# Tuning a minibinder against Reinekea blandensis pyruvate kinase

The surface this binder covers on pyruvate kinase from Reinekea blandensis is made of a helix near the start of the target chain and strands near its end. It offers aliphatic side chains to pack against, backbone groups available for hydrogen bonding, and some acidic residues.

Target sequence: MNAGNLRVTESVCKSAVNIAQDLSVDLIVVATEHGKSVKSVRKYFPRAQILALTRSTKTAQHLCLTKGVTTSHVEPFESSDSLYEKAKEKALQYGLAKSGDTIVVVAGALFESTNTVSVQIID

Starting binder, 87 residues: GDDEEEEDEEEEELEKQAKKAVKSLIKSAASLMKRVAKYKKSGGKGKDKKADKKYAKKVKKAVKILAKYHKEFAKALKDLAEEEDDD

Here is the predicted structure of the unmutated complex.
Amino acid sequence: MNAGNLRVTESVCKSAVNIAQDLSVDLIVVATEHGKSVKSVRKYFPRAQILALTRSTKTAQHLCLTKGVTTSHVEPFESSDSLYEKAKEKALQYGLAKSGDTIVVVAGALFESTNTVSVQIID
Amino acid sequence: GDDEEEEDEEEEELEKQAKKAVKSLIKSAASLMKRVAKYKKSGGKGKDKKADKKYAKKVKKAVKILAKYHKEFAKALKDLAEEEDDD
Repeated sequence: MNAGNLRVTESVCKSAVNIAQDLSVDLIVVATEHGKSVKSVRKYFPRAQILALTRSTKTAQHLCLTKGVTTSHVEPFESSDSLYEKAKEKALQYGLAKSGDTIVVVAGALFESTNTVSVQIID
Repeated sequence: GDDEEEEDEEEEELEKQAKKAVKSLIKSAASLMKRVAKYKKSGGKGKDKKADKKYAKKVKKAVKILAKYHKEFAKALKDLAEEEDDD
């Protein structure tokens, strides 16, 4: 893992927290394979709650022990749109958001390197 | 040499990741703009004008914030490219 990729991931996570606070968002959804992006988001002290989505049972078990993080194990996705819809679905399922709420989703494509931020409004 | 190739590959990957981050902000903003148009067609002229206005205002604010961070990322990428051209 090179230093440049770590900087992008940190920048994306920092931006996600800033965007969430600028928009008064109460939930950041983080799609992560190994939990690193959850740790990166938490480092910037979000007011928002964190919902972690992971396809790794091991990561899900690990993150369940992390204070302030709700974790959902999910099946792999075929696209970013499917990820965003699952994020909204899980946010509603866990009572972390309601219809009409704005949420921030942080991901890498298909759970790869964290390099995307999206703002979603739940239907 | 090998060192130059390795540094070029790292720089290419960094640029690729930065471009993905920039692109994600644009896509998010575009998606939200589409939702405003769709909302106005299906429900926005209707029974609760205050809710319609609140929804549009929420989307406008989100798009503005996304544009801010897109601009910051795009500037960083441009500055990196210009630095290489200077010398």

The binder's first helix follows the target strand from Asn115 to Ile121, while its second lies against the target helix around Ile19, Asp22 and Leu23. All structures and binding outcomes here are computational estimates, and none has been measured. Each mutant is made from, and compared with, the current lead, meaning the best design so far.

## 1. Leucine 25 to methionine

With leucine 25 changed to methionine, predicted affinity stays level with the starting design. The binder's Leu25, on the first helix, only grazes target Ile19 and Val117. Methionine rests against Val117, and binder Val59 gains contact with target Ile121, but the extra packing brings no evident benefit. Leucine stays.

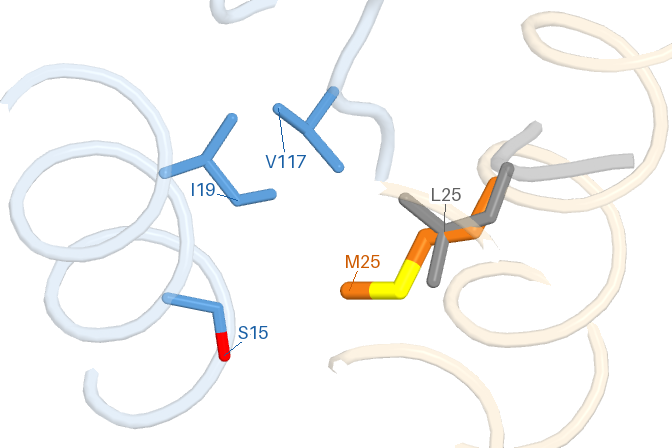
Leucine 25 to methionine, with the old side chain gray, the new one orange, and target Ser15, Ile19 and Val117 blue. Throughout, dashed lines are the polar contacts of just the one model drawn; the text counts only contacts that most of the models share.

## 2. Tyrosine 55 to leucine

Tyrosine 55 to leucine shifts predicted binding favorably, and this mutant becomes the current lead. Both side chains reach from the second helix to target Ile121, so the contacts alone do not explain the gain. Perhaps the smaller aliphatic residue fits the isoleucine more comfortably.

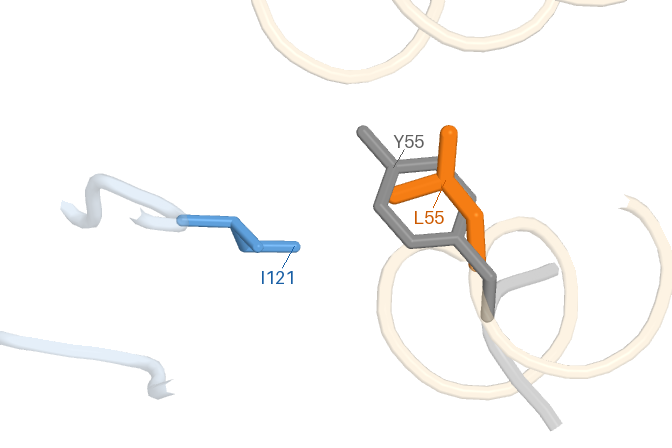
Tyrosine 55 to leucine, beside target Ile121.

## 3. Alanine 21 to lysine, leucine 55 to methionine

The mutant combining alanine 21 to lysine with leucine 55 to methionine is predicted to be a far weaker binder, and is dropped. In the current lead, binder Ala21 forms a main-chain hydrogen bond with the backbone of target Asn115, and binder Leu55 meets target Ile121. The mutant cannot be placed reliably. Lysine may be too long where the backbones come so close, though the methionine could also contribute.

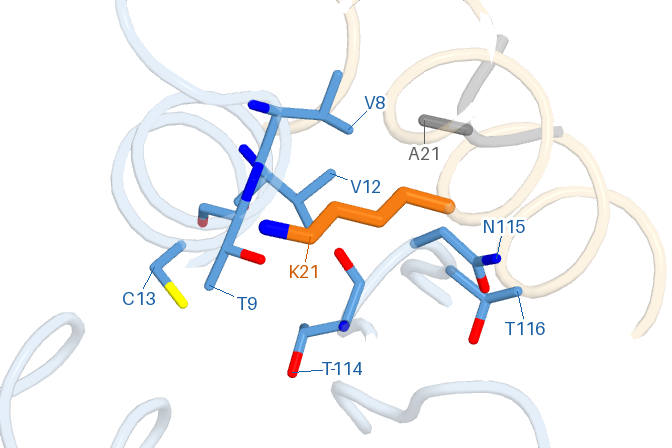
Alanine 21 to lysine, overlaid on the earlier pose near target Val8, Val12 and Asn115.

## 4. Serine 28 to glutamine, arginine 35 to tryptophan

The prediction for serine 28 to glutamine with arginine 35 to tryptophan is a large setback, so neither is kept. Binder Ser28 normally hydrogen-bonds to target Ser118 and the Val119 backbone. Binder Arg35 bonds to the target's Ile121 backbone and forms a salt bridge with its Asp123. No dependable complex emerges for the mutant, possibly because added bulk holds the helix off the strand.

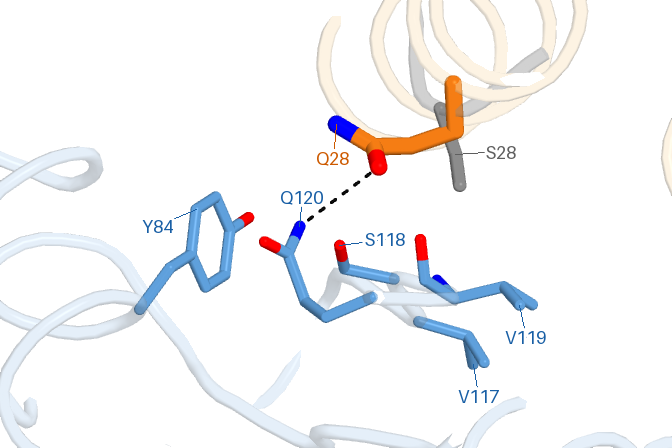
Serine 28 to glutamine, with target Tyr84 and Val117 through Gln120.

## 5. Leucine 14 to phenylalanine, leucine 25 to methionine, leucine 32 to glutamate

On changing leucine 14 to phenylalanine, leucine 25 to methionine and leucine 32 to glutamate, computed affinity falls sharply, and the current lead stands. There, binder Leu14 touches target Val8, binder Leu25 meets target Val117, and binder Leu32 covers target Val119 and Ile121. The mutant's placement is uncertain. Glutamate is the likeliest culprit, since burying a charge against aliphatic side chains is costly, but it is not tested alone.

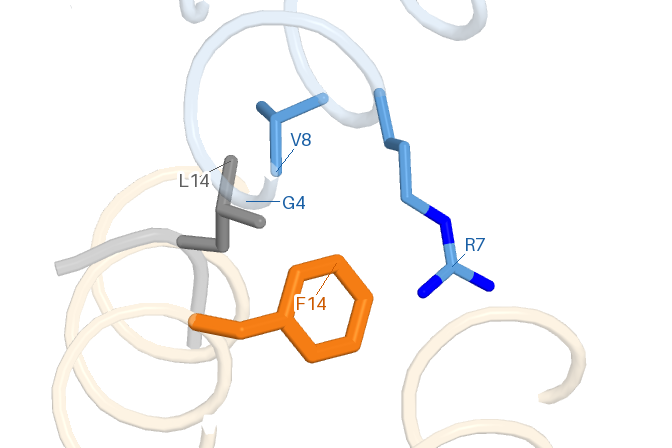
Leucine 14 to phenylalanine, near target Gly4, Arg7 and Val8.

## 6. Leucine 14 to phenylalanine, arginine 35 to methionine

Placed in the current lead, leucine 14 to phenylalanine and arginine 35 to methionine improve modelled binding, and both carry forward. Where leucine reaches only target Val8, the ring also spans Gly4 and Arg7. Methionine keeps arginine's packing against target Ile121 but gives up the backbone hydrogen bond and the salt bridge to target Asp123. It also removes a positive charge near target Lys88. Broader packing and less repulsion may outweigh those losses, although the two substitutions cannot be credited separately. Binder Ser28 meanwhile loses its hydrogen bond to target Ser118.

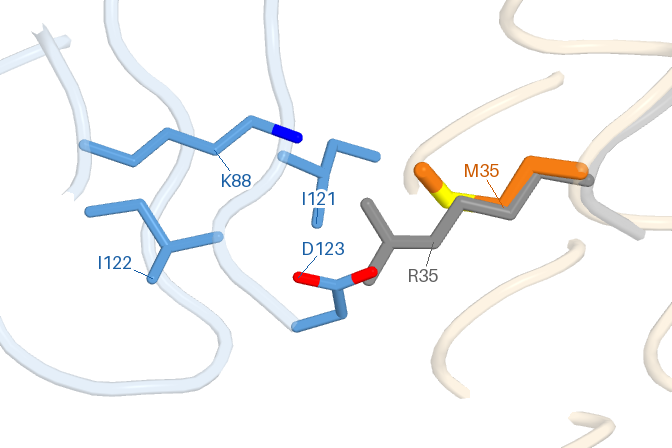
Arginine 35 to methionine, with target Lys88, Ile121 and Asp123.

## 7. Serine 28 to aspartate

Serine 28 to aspartate gives a much weaker predicted binder, and serine is retained. The serine sits against target Ser118 and hydrogen-bonds to the backbone of target Val119, whereas the mutant has no trustworthy bound arrangement. A carboxylate cannot donate a hydrogen bond as a hydroxyl does, and is probably expensive to dehydrate here.

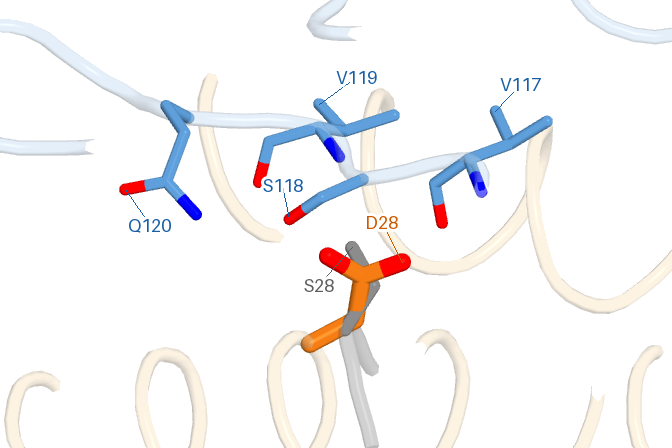
Serine 28 to aspartate, superimposed on the earlier pose beside target Val117 through Gln120.

## 8. Isoleucine 65 to alanine

Isoleucine 65 to alanine is a computed setback and is not kept. From the second helix, isoleucine contacts target Ile19, Asp22 and Leu23, but alanine reaches only Leu23, suggesting an underfilled site. Binder Ala62 also loses target Leu23, and binder Phe14 loses target Arg7, although binder Ser28 regains its bond to target Ser118.

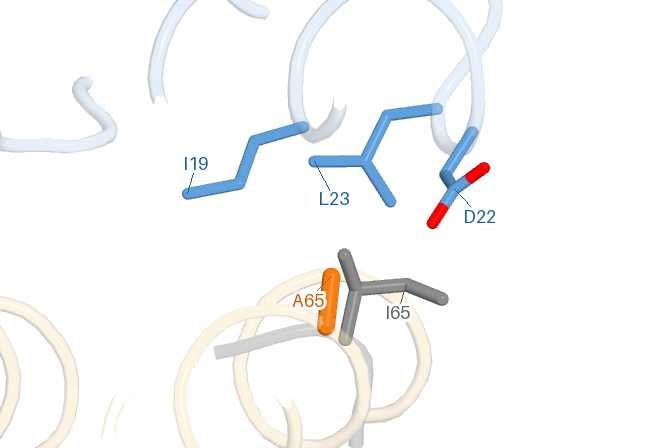
Isoleucine 65 to alanine, facing target Ile19, Asp22 and Leu23.

## 9. Isoleucine 65 to valine

For isoleucine 65 to valine, expected affinity holds about level. Valine preserves the contacts with target Ile19, Asp22 and Leu23, so a branched hydrophobic residue one carbon smaller seems sufficient. The current lead keeps isoleucine.

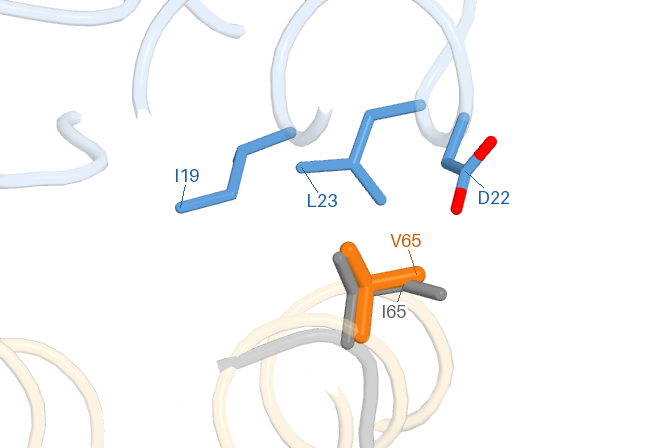
Isoleucine 65 to valine, facing target Ile19, Asp22 and Leu23.

## 10. Serine 24 to asparagine

Serine 24 to asparagine shifts predicted binding unfavorably and is discarded. Serine lies against target Thr116 and bonds to the backbone of target Val117. Asparagine bonds instead to target Asn115 and Thr116, while the main-chain link between binder Ala21 and target Asn115 disappears. The new hydrogen bonds apparently do not repay the loss of the original ones.

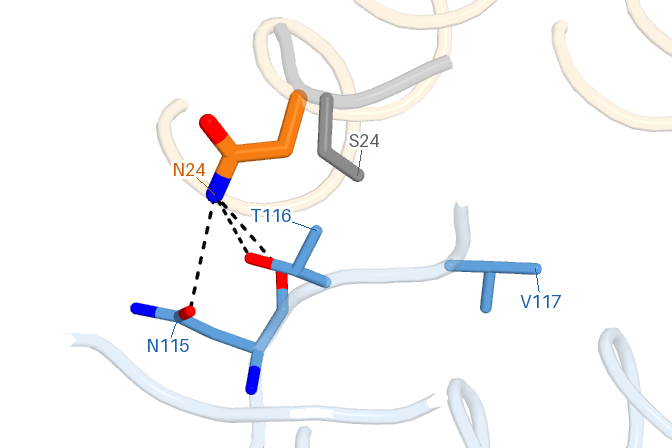
Serine 24 to asparagine, alongside target Asn115, Thr116 and Val117.

## 11. Isoleucine 65 to lysine

The isoleucine 65 to lysine mutant is modelled as a far weaker binder and is set aside. It has no reliable pose to inspect. Lysine might in principle pair with target Asp22, but isoleucine also covers target Ile19 and Leu23, a greasy patch that probably suits a charged group poorly.

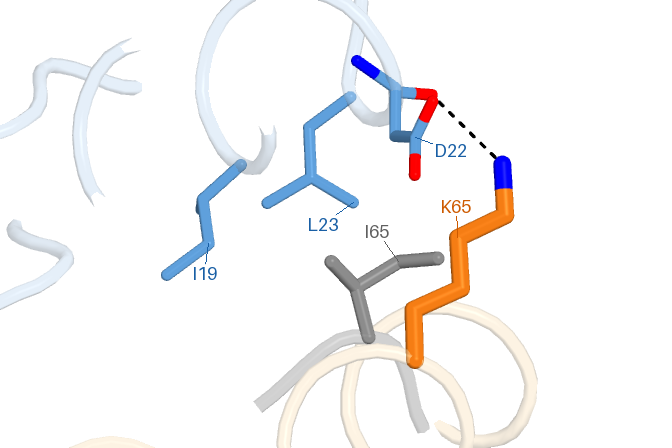
Isoleucine 65 to lysine, with target Ile19, Asp22 and Leu23.

## 12. Glutamate 10 to phenylalanine

Glutamate 10 to phenylalanine comes out neutral in the prediction, so glutamate remains. Early in the first helix, it merely brushes target Asn2, Ala3 and Gly4. The ring settles against Ala3 and Gly4, but these small residues near the target's terminus may offer little surface to bury.

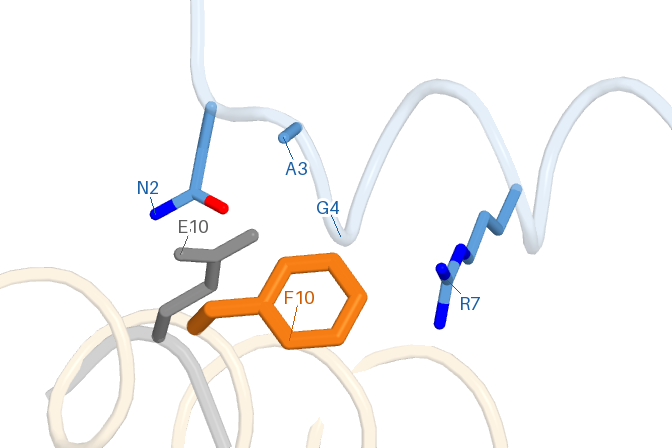
Glutamate 10 to phenylalanine, near target Asn2, Ala3, Gly4 and Arg7.

## 13. Tyrosine 39 to tryptophan

With tyrosine 39 changed to tryptophan, computed affinity is essentially unchanged. Neither ring at this first-helix position makes a persistent contact with the target, which plausibly explains the indifference. Tyrosine stays.

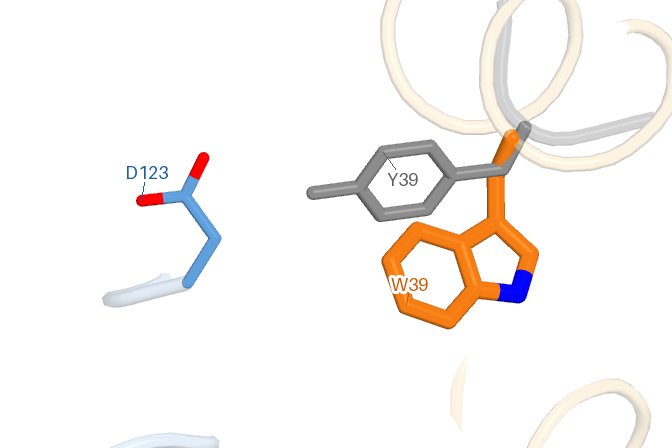
Tyrosine 39 to tryptophan, shown with target Asp123.

## 14. Phenylalanine 14 to alanine, serine 24 to asparagine, isoleucine 65 to valine

Together, phenylalanine 14 to alanine, serine 24 to asparagine and isoleucine 65 to valine weaken predicted binding, and none is adopted. Alanine keeps target Gly4 but loses Arg7 and Val8. Asparagine again trades the bond to target Val117 for bonds to Asn115 and Thr116, and binder Ala21 loses its main-chain bond. Binder Lys20 and Leu25 also lose their packing. Valine keeps its contacts and is neutral alone, so suspicion falls on the other two substitutions.

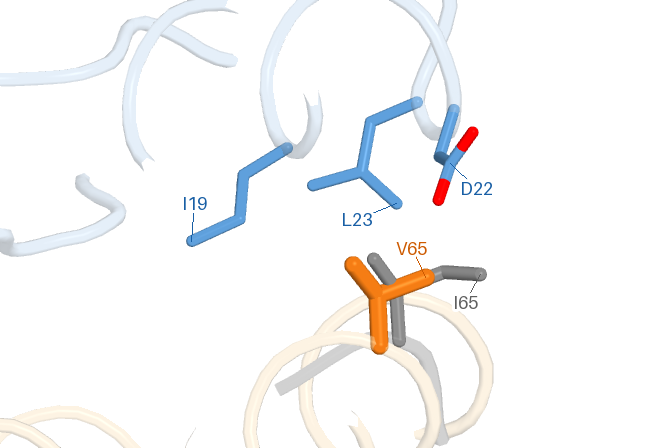
Isoleucine 65 to valine in the combined mutant, with target Ile19, Asp22 and Leu23.

## 15. Alanine 18 to tyrosine, lysine 20 to isoleucine, alanine 67 to arginine

Combining alanine 18 to tyrosine, lysine 20 to isoleucine and alanine 67 to arginine yields a stronger predicted binder, which becomes the current lead. Tyrosine lies against target Val8, which alanine hardly reaches. Isoleucine takes over lysine's contact with target Asn115, while position 67, on the second helix, has no lasting target contact before or after. Binder Ser28 also recovers its bond to target Ser118. Better coverage of Val8 is a reasonable explanation, but no substitution is isolated.

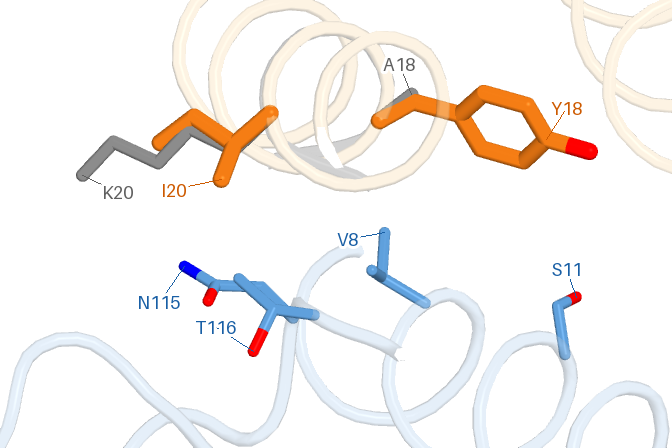
Lysine 20 to isoleucine and alanine 18 to tyrosine, with target Val8, Ser11, Asn115 and Thr116.

## 16. Isoleucine 20 to leucine, serine 28 to arginine

Isoleucine 20 to leucine with serine 28 to arginine is a severe predicted setback, and neither is kept. In the current lead, binder Ile20 touches target Asn115, and binder Ser28 bonds to target Ser118 and the Val119 backbone. The mutant cannot be positioned with confidence. Leucine is a conservative replacement, so crowding by arginine seems likelier, consistent with the other mutants that replace this serine.

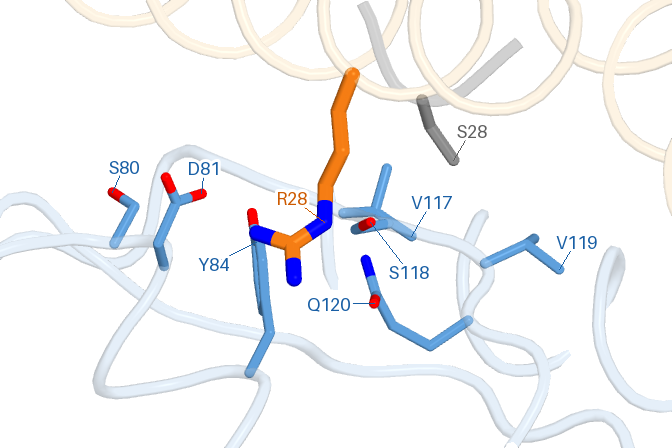
Serine 28 to arginine, overlaid on the earlier pose near target Tyr84, Ser118 and Val119.

## What the target wants

The best design overall is mutant 15, predicted to bind far better than the start, with moderate confidence in its modelled interface. It differs from the starting binder by Phe14, Tyr18, Ile20, Met35, Leu55 and Arg67.

Final sequence: GDDEEEEDEEEEEFEKQYKIAVKSLIKSAASLMKMVAKYKKSGGKGKDKKADKKLAKKVKKAVKILRKYHKEFAKALKDLAEEEDDD

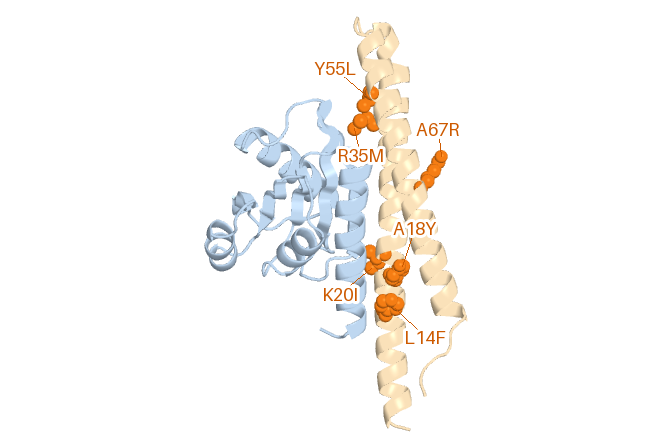
The final complex, with the target pale blue, the binder pale orange, and side chains that differ from the start as orange spheres.

Along the target strand, the predictions favor small binder residues that hydrogen-bond to its backbone: Ala21, Ser24 and Ser28. Beside them they favor hydrophobic packing, with binder Leu25, Leu32, Met35, Leu55 and Leu66 covering target Val117, Val119 and Ile121.

On the target helix, the favored design sets the binder's aromatic Phe14 and Tyr18 over target Val8, though each arrives with other substitutions. Binder position 65 suits a branched hydrophobic residue, either isoleucine or valine. Binder Lys68 and Tyr69 engage target Asp22, and binder Phe73 covers target Ser11, Val12 and Ser15, but these positions are never varied.

The predictions argue against enlarging binder positions 24 and 28, against alanine or lysine at 65 and, less certainly, against bulk at 21 or charge at 32. Larger rings at the peripheral positions 10 and 39 bring no predicted gain.